Engineer: A loop glutamate on the target, Y121 from Enterocytozoonidae, sits in a run of acidic residues and meets arginines from the first helix of a 72-residue minibinder.

The target sequence is: MADAETKRKIQQIQKEVEGNFNEYLKREYALKMEFQKQNEGILAERDSLFQKMEEDEMREMMTAALDNFPEIHSKLPVVVVGEDECYDCEFIKFIKAEYLENYRIKVTVDLFENPYVEQTRLERTFGFMAREEGAMQLTYKDGVESCPLFAYFESDDETLEMFDLFYEFYANLPFYAYSEE

The starting binder is: SNMSPEEEEKRYKRIVKRHLRRRVREFAKEHGIDKEDAEELIDFLIFLMDQMSLDEMVKFYNRVMRIMEALN

This is the structural model for those sequences.
């Protein structure tokens, strides 16, 4: 059996490692916030150009981008097309992801009028260093089943990986929308 | 708010056309078909679909998929 004093010492050393890693995470977050603030005006200008697009142009851009980003595309509702099934990306108007003060992150999805939910905006803020229980409650239309996208907004689960995907998509939207296949 | 039947059909037609485009692009890439030739074919198929009723469009979609499957 391991000596109790040796075990206690190892656990204390491991706490120091964990503390150093937590400080690294705080510095990483600070750097990401600094980078985001540097680009805030530039991305705001870009996003305002998207908002001036005709509705059909915006839909075309977003669907093209989602077609090139399977990590979000595969999270969308399933629709039957003839003898096939596919993901419906036609109702997604815009996706925004942002770092907020106090180690928080936020994802916003603006929706066109659609057959799935009554909301025109899905929104979730998540606390990076502290648990946040602000899950959104969706109002589903008749006969609509949830999908992984809707579940993300209704879940209390914290997933930084999913936020990273939303941020990648948002920050690099023209790359996915206008890229060659 | 609720979509009208006309809006729902219009929306569904867009989904059908987009999915056909996606499937034909995948087929073309898998079989080494020239990208510009594939896009011209897709544009022609979409043009034809734009002349169809929804029922005709879905039947046309299924036929295109069956032809592509037979060529695999």
């Amino acid at each position: 059996m391991a000596d109790a004093e040796t075990k206690r010492k190892i656990q204390q050393i491991q706490k120091e490692v964990e503390g150093n890693f937590n400080e690294y995470l705080k510095r990483e977050y600070a750097l990401k916030m600094e980078f985001q603030k540097q680009n805030e005006g530039i991305l705001a200008e870009r996003d305002s150009l998207f908002q001036k697009m005709e509705e059909d142009e915006m839909r075309e851009m977003m669907t093209a981008a989602l077609d090139n980003f399977p990590e979000i595309h595969s999270k969308l509702p399933v629709v039957v097309v003839g003898e096939d099934e596919c993901y419906d990306c036609e109702f997604i108007k815009f996706i925004k992801a942002e770092y907020l003060e106090n180690y928080r992150i936020k994802v916003t999805v603006d929706l066109f009028e659609n057959p799935y939910v009554e909301q025109t905006r899905l929104e979730r803020t998540f606390g990076f260093m502290a648990r946040e229980e602000g899950a959104m409650q969706l109002t589903y239309k008749d006969g609509v089943e949830s999908c992984p996208l809707f579940a993300y907004f209704e879940s209390d689960d914290e997933t930084l990986e999913m936020f990273d995907l939303f941020y990648e998509f948002y920050a690099n939207l023209p790359f996915y929308a206008y890229s060659e296949e | 708010s609720n979509m009208s039947p006309e809006e729902e059909e219009k929306r569904y037609k867009r989904i059908v056309k987009r999915h056909l485009r996606r499937r034909v692009r995948e087929f073309a890439k898998e079989h080494g078909i020239d990208k510009e030739d594939a896009e011209e074919l897709i544009d022609f198929l979409i043009f034809l679909m734009d002349q169809m009723s929804l029922d005709e469009m879905v039947k046309f979609y299924n036929r295109v998929m069956r032809i592509m499957e037979a060529l695999n």

Analyst: That glutamate is the target's E90. Every structure and binding outcome here is a computed prediction, with no assay behind it. Each step makes substitutions in the parent, meaning the best binder so far.

Engineer: Where does the variant with S1H and R18Q stand relative to the starting binder?

Analyst: Ahead in predicted binding, so it becomes the parent. In helix 1, R18 forms salt bridges with the target's E60, D67 and E90. Q18 gives those up, keeps the hydrogen bond to target T63 and rests against E90, which now also pairs with the binder's R11. At the N-terminus, H1 retains the backbone hydrogen bonds to target E118 and K141. A neutral residue at 18 may free E90 for R11, though neither substitution is tested alone.

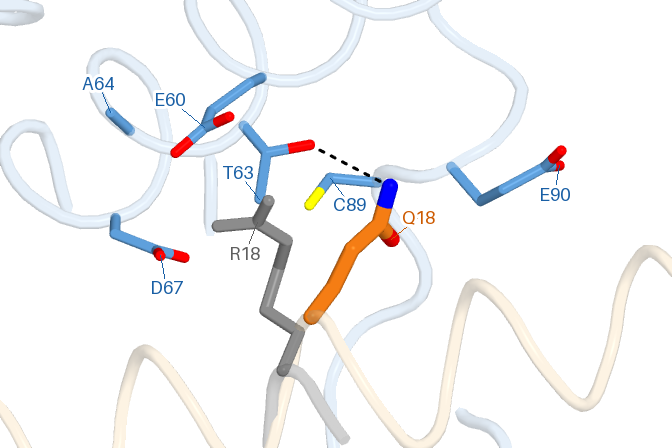
R18Q near target E60, T63, D67 and E90, with the old side chain gray, the new one orange and target residues blue. The close-ups each come from a single predicted structure, whose polar contacts are dashed; the text counts only contacts that most of the models share.

Engineer: After R11Y, I15V, H19Q and R63E, does the binder attach better?

Analyst: No, it is predicted to attach about as before, and the parent stays. Y11 trades salt bridges with target D88 and E90 for broader packing and hydrogen bonds to D88 and the F91 backbone, which may compensate. Further along helix 1, V15 touches target V79 in place of D88, and Q19 adds contact with target V81. Position 63, in helix 3, has no stable partner either way.

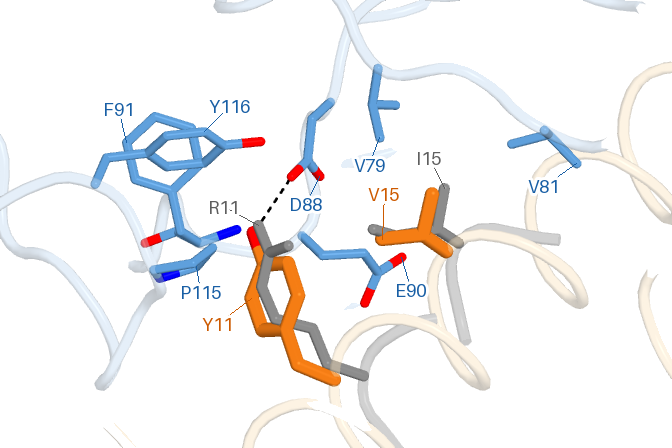
R11Y and I15V beside target V79, D88, E90 and F91.

Engineer: What happens to affinity with R11N and N62K?

Analyst: Predicted affinity falls sharply. N11 still touches target P115 but loses the salt bridges. In helix 3, N62 lies against target G82 and E83 and bonds to the E83 backbone, whereas K62 only grazes V81 and G82. The binder shifts, and its H1 loses the backbone bonds. Weakening separate anchors together may explain the movement.

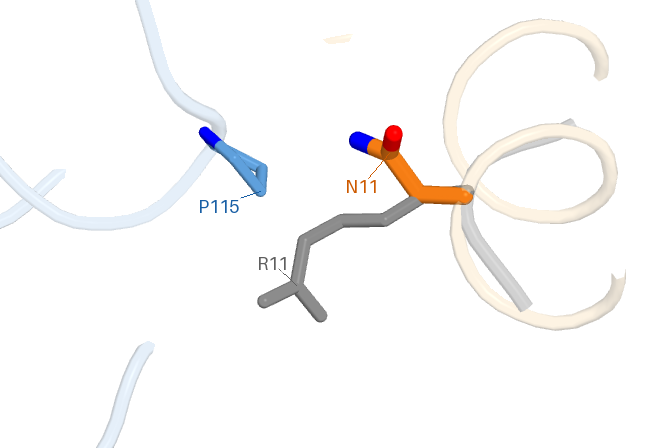
R11N near target P115, with the old binder laid onto the new pose.

Engineer: Does binding survive R21F and M65Y intact?

Analyst: No, it weakens in the prediction. The parent's R21, in helix 1, pairs with target E60, while F21 finds no lasting contact. In helix 3, Y65 leans on target D84, which methionine hardly reaches. That extra packing apparently fails to repay the lost charge pair.

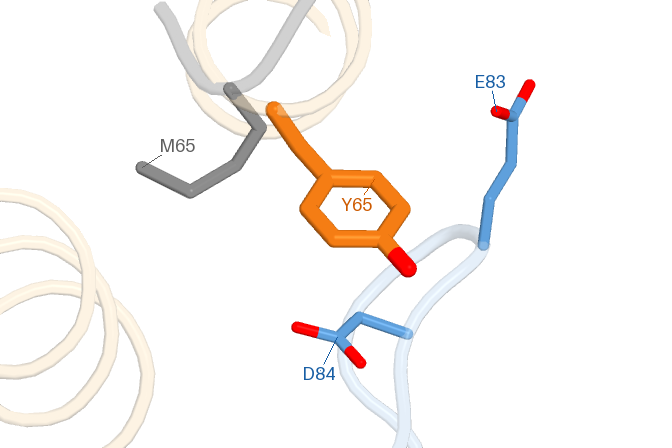
M65Y beside target E83 and D84.

Engineer: Are H1Y, Y12D, R22Y and Y61K likely to make the binder stickier?

Analyst: No, it is expected to be far less sticky. The variant cannot be placed reliably, so only the old contacts offer clues. In the parent, R22 in helix 1 pairs with target D67, and Y61 in helix 3 lies against target V81 and D84, hydrogen bonding to the latter. Losing these could be costly, as could putting D12 near an acidic surface, but the effects cannot be separated.

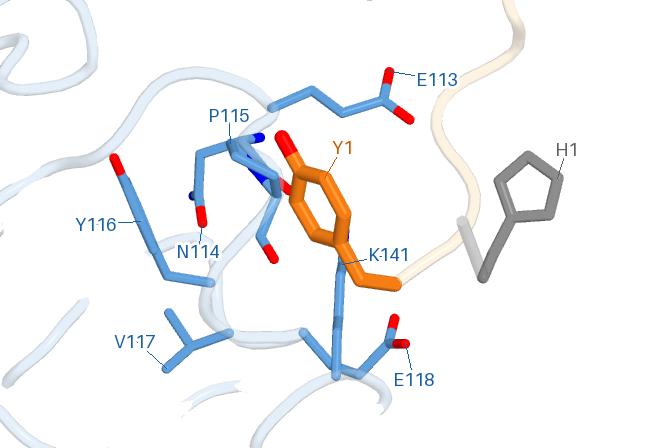
H1Y near target E113, E118 and K141, with the variant laid onto the parent's pose.

Engineer: I only have budget for variants that improve binding. Does R11F with R22S qualify?

Analyst: It doesn't; computed binding goes far down. F11 spreads over target D88, F91 and N114 through Y116, but has neither arginine's charge nor tyrosine's hydroxyl. S22 makes a hydrogen bond to target D67 in place of a salt bridge. Packing alone seems a poor replacement for charge pairing here.

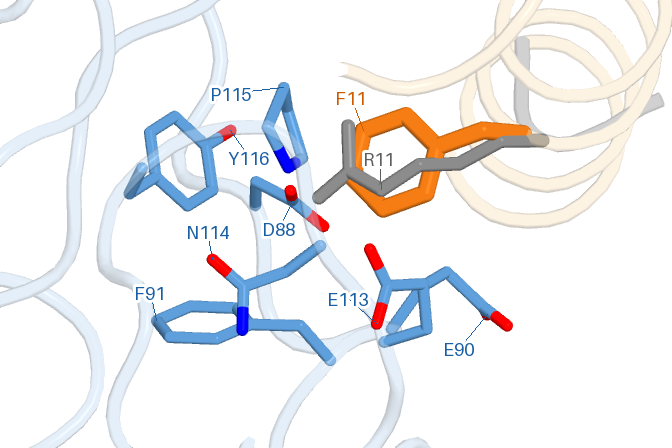
R11F among target D88, E90, F91, P115 and Y116.

Engineer: Where do R11L, I15V, E36M and Y61R leave the binder relative to the parent?

Analyst: Far behind in predicted binding, with no dependable bound arrangement. The substitutions remove the arginine that pairs with target D88 and E90 and the ring that covers target V81 and D84. Those losses are likelier causes than changing E36, in helix 2, which has no regular contact, or I15V, which also appears in a variant level with the parent.

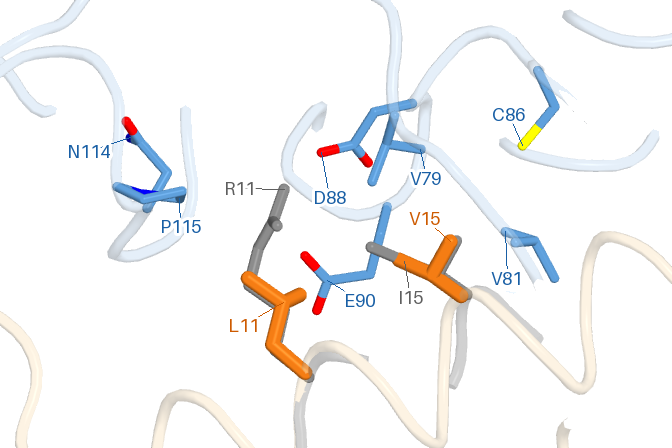
R11L and I15V near target V79, D88, E90 and P115, with the variant laid onto the parent's pose.

Engineer: Does it attach better after Y12L, K35T, N62R and R66H?

Analyst: No, it is modelled to attach less well. In helix 3, R62 touches target G82 but lacks the bond to the E83 backbone, and H66 loses the salt bridge to E83. T35, in helix 2, drops a hydrogen bond to the target's S179 backbone, while L12 loses only a faint contact. A looser hold around E83 plausibly contributes.

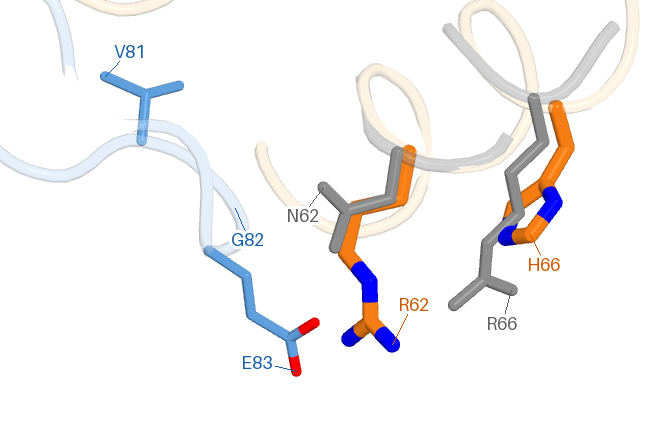
N62R and R66H beside target V81, G82 and E83.

Engineer: What do V16A and R66Y do to affinity?

Analyst: Computed affinity falls. V16, in helix 1, sits against target V81, which the shorter alanine scarcely reaches, and Y66 forfeits the salt bridge to target E83. The binder's Y12 picks up contacts with target V81 and G82, seemingly too little to compensate.

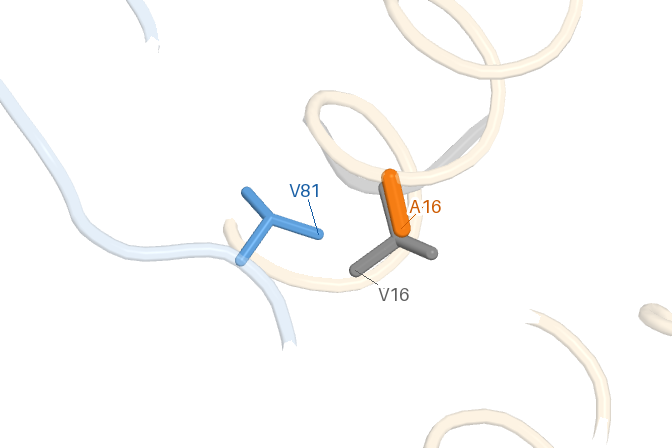
V16A beside target V81.

Engineer: Does binding come through M3L, R11I, Q18M and R22M intact?

Analyst: No, it is predicted to weaken greatly. L3 and M18 preserve the packing at their positions, but M18 cannot keep the hydrogen bond to target T63. I11 merely brushes target E90 and E113, and M22 touches target D67 without a salt bridge. Nonpolar side chains probably leave these acids poorly satisfied.

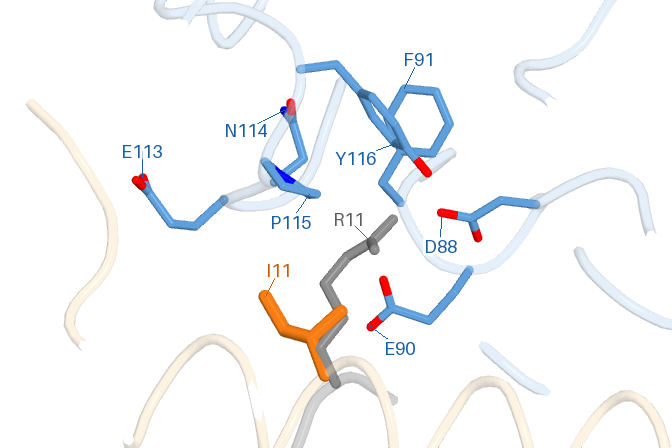
R11I near target D88, E90, E113 and P115.

Engineer: Is the binder likely to be stickier with N2K, R11V, V16F and E36R?

Analyst: No, it is predicted to be much less sticky, and no trustworthy placement emerges. V11 cannot form arginine's salt bridges, and F16 may be too bulky against target V81. Binder positions 2 and 36 have little or no contact in the parent. Without new contacts to inspect, the cause stays uncertain.

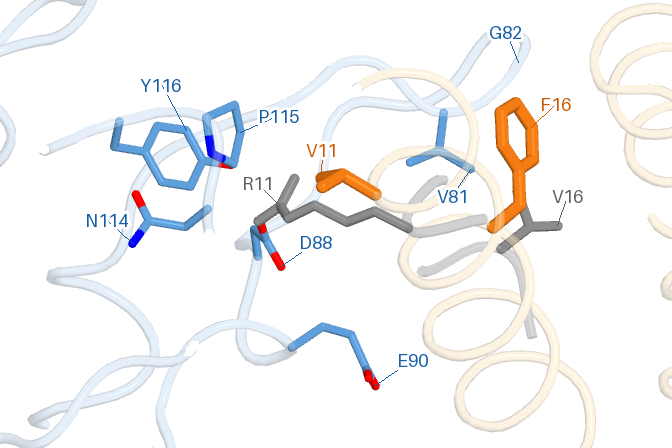
R11V and V16F near target V81, D88 and E90, with the variant laid onto the parent's pose.

Engineer: Do I15V, H19Q, E30R and N62D qualify for my budget?

Analyst: They qualify; predicted binding goes up, and all four join S1H and R18Q in the new parent. V15 stays against target E90 while leaving D88, and Q19 touches target V81 as well as C86. D62 keeps asparagine's packing and bond to the target's E83 backbone, despite the nearby like charge. R30, in helix 1, has no stable contact. The contacts don't clearly explain the gain, and no single substitution earns the credit.

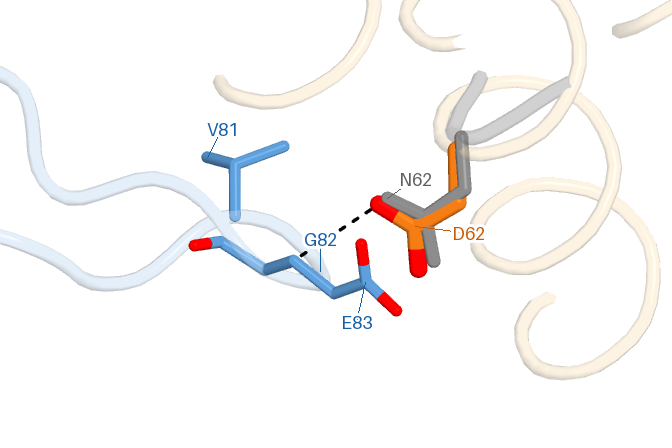
N62D beside target V81, G82 and E83.

Engineer: Where does a variant with M3R, Y12I, R22H and R23H stand against this parent?

Analyst: Far behind, by prediction. In the N-terminal loop, R3 leaves target E113 and N114 for P115 and brings positive charge near K141. I12 loses tyrosine's hydrogen bond to the target's V80 backbone. H22 and H23, shorter and mostly neutral, lose the salt bridges to target D67 and D84 respectively. Any of these could contribute.

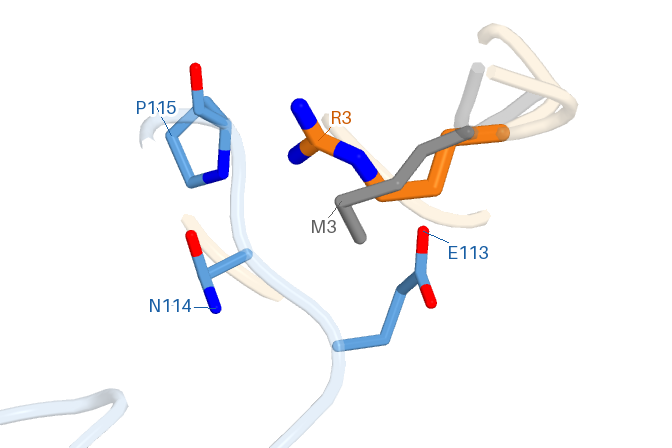
M3R near target E113, N114 and P115.

Engineer: After R14N and K35Q, does the binder attach better?

Analyst: No, it is expected to attach less well. N14, in helix 1, removes a like charge near target R59, but reduces the salt bridge with E90 to a hydrogen bond, and the binder's R11 loses its E90 pairing too. Q35 lets go of the target's S179 backbone. The lost attractions appear to outweigh the relieved repulsion.

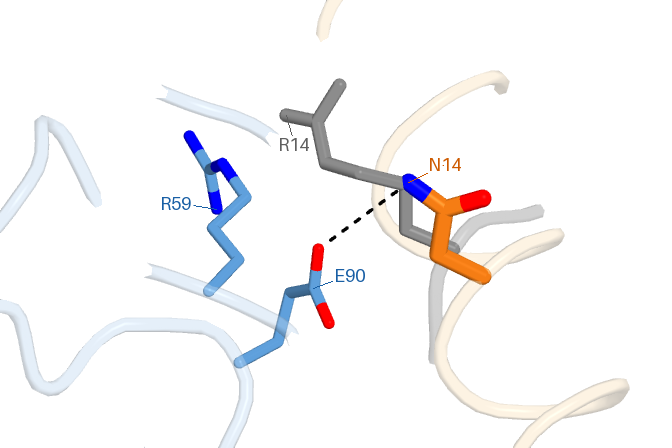
R14N beside target R59 and E90.

Engineer: What happens to affinity with N2D, Q18E, R23N and R66E?

Analyst: Modelled affinity falls. N23 and E66 lose the salt bridges to target D84 and E83, and D2 puts negative charge near target E118. E18 keeps glutamine's contacts with target T63 and E90. Making the binder more negative along this acidic surface probably works against it.

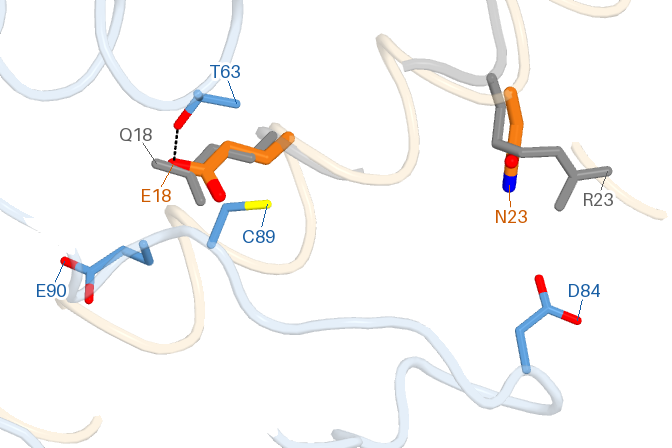
Q18E and R23N near target T63, D84 and E90.

Engineer: Which design is best overall?

Analyst: The one carrying S1H, I15V, R18Q, H19Q, E30R and N62D. It is predicted to bind better than the start, with a confidently modelled interface.

Its sequence is: HNMSPEEEEKRYKRVVKQQLRRRVREFAKRHGIDKEDAEELIDFLIFLMDQMSLDEMVKFYDRVMRIMEALN

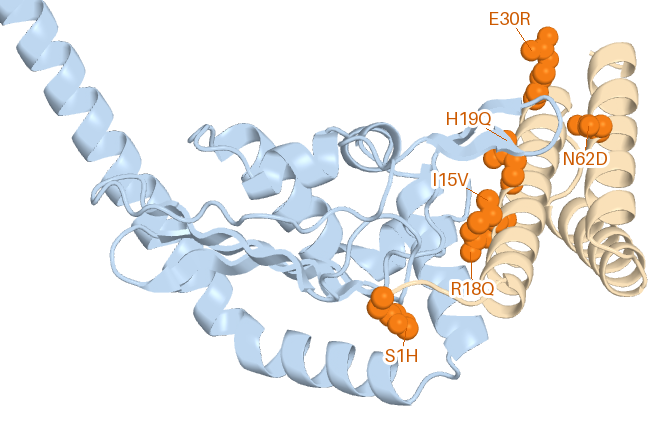
The final complex, with the target pale blue, the binder pale orange and side chains that differ from the start as orange spheres.

Engineer: What does this target want from a binder?

Analyst: The predictions favor arginines facing its acids: binder R11 at target D88 and E90, R14 at E90, R22 at D67, R23 at D84 and R66 at E83. Tyrosine may serve at 11, where it can still hydrogen bond. Positive charge is not favored everywhere, since the best design has glutamine at 18, and position 62 suits a short asparagine or aspartate that bonds to the target's E83 backbone.

Around target V81 they favor the binder's V16, Q19 and Y61, with valine or isoleucine at 15 against target E90. Binder Y12 and K35 supply hydrogen bonds to the target's backbone, and M3 packs against target E113 and N114. Because substitutions come in groups, each preference is an inference. On that footing, the predictions argue against nonpolar residues or asparagine at 11, lysine or arginine at 61 or 62, resizing V16, and giving up the salt bridges at 14, 22, 23 and 66.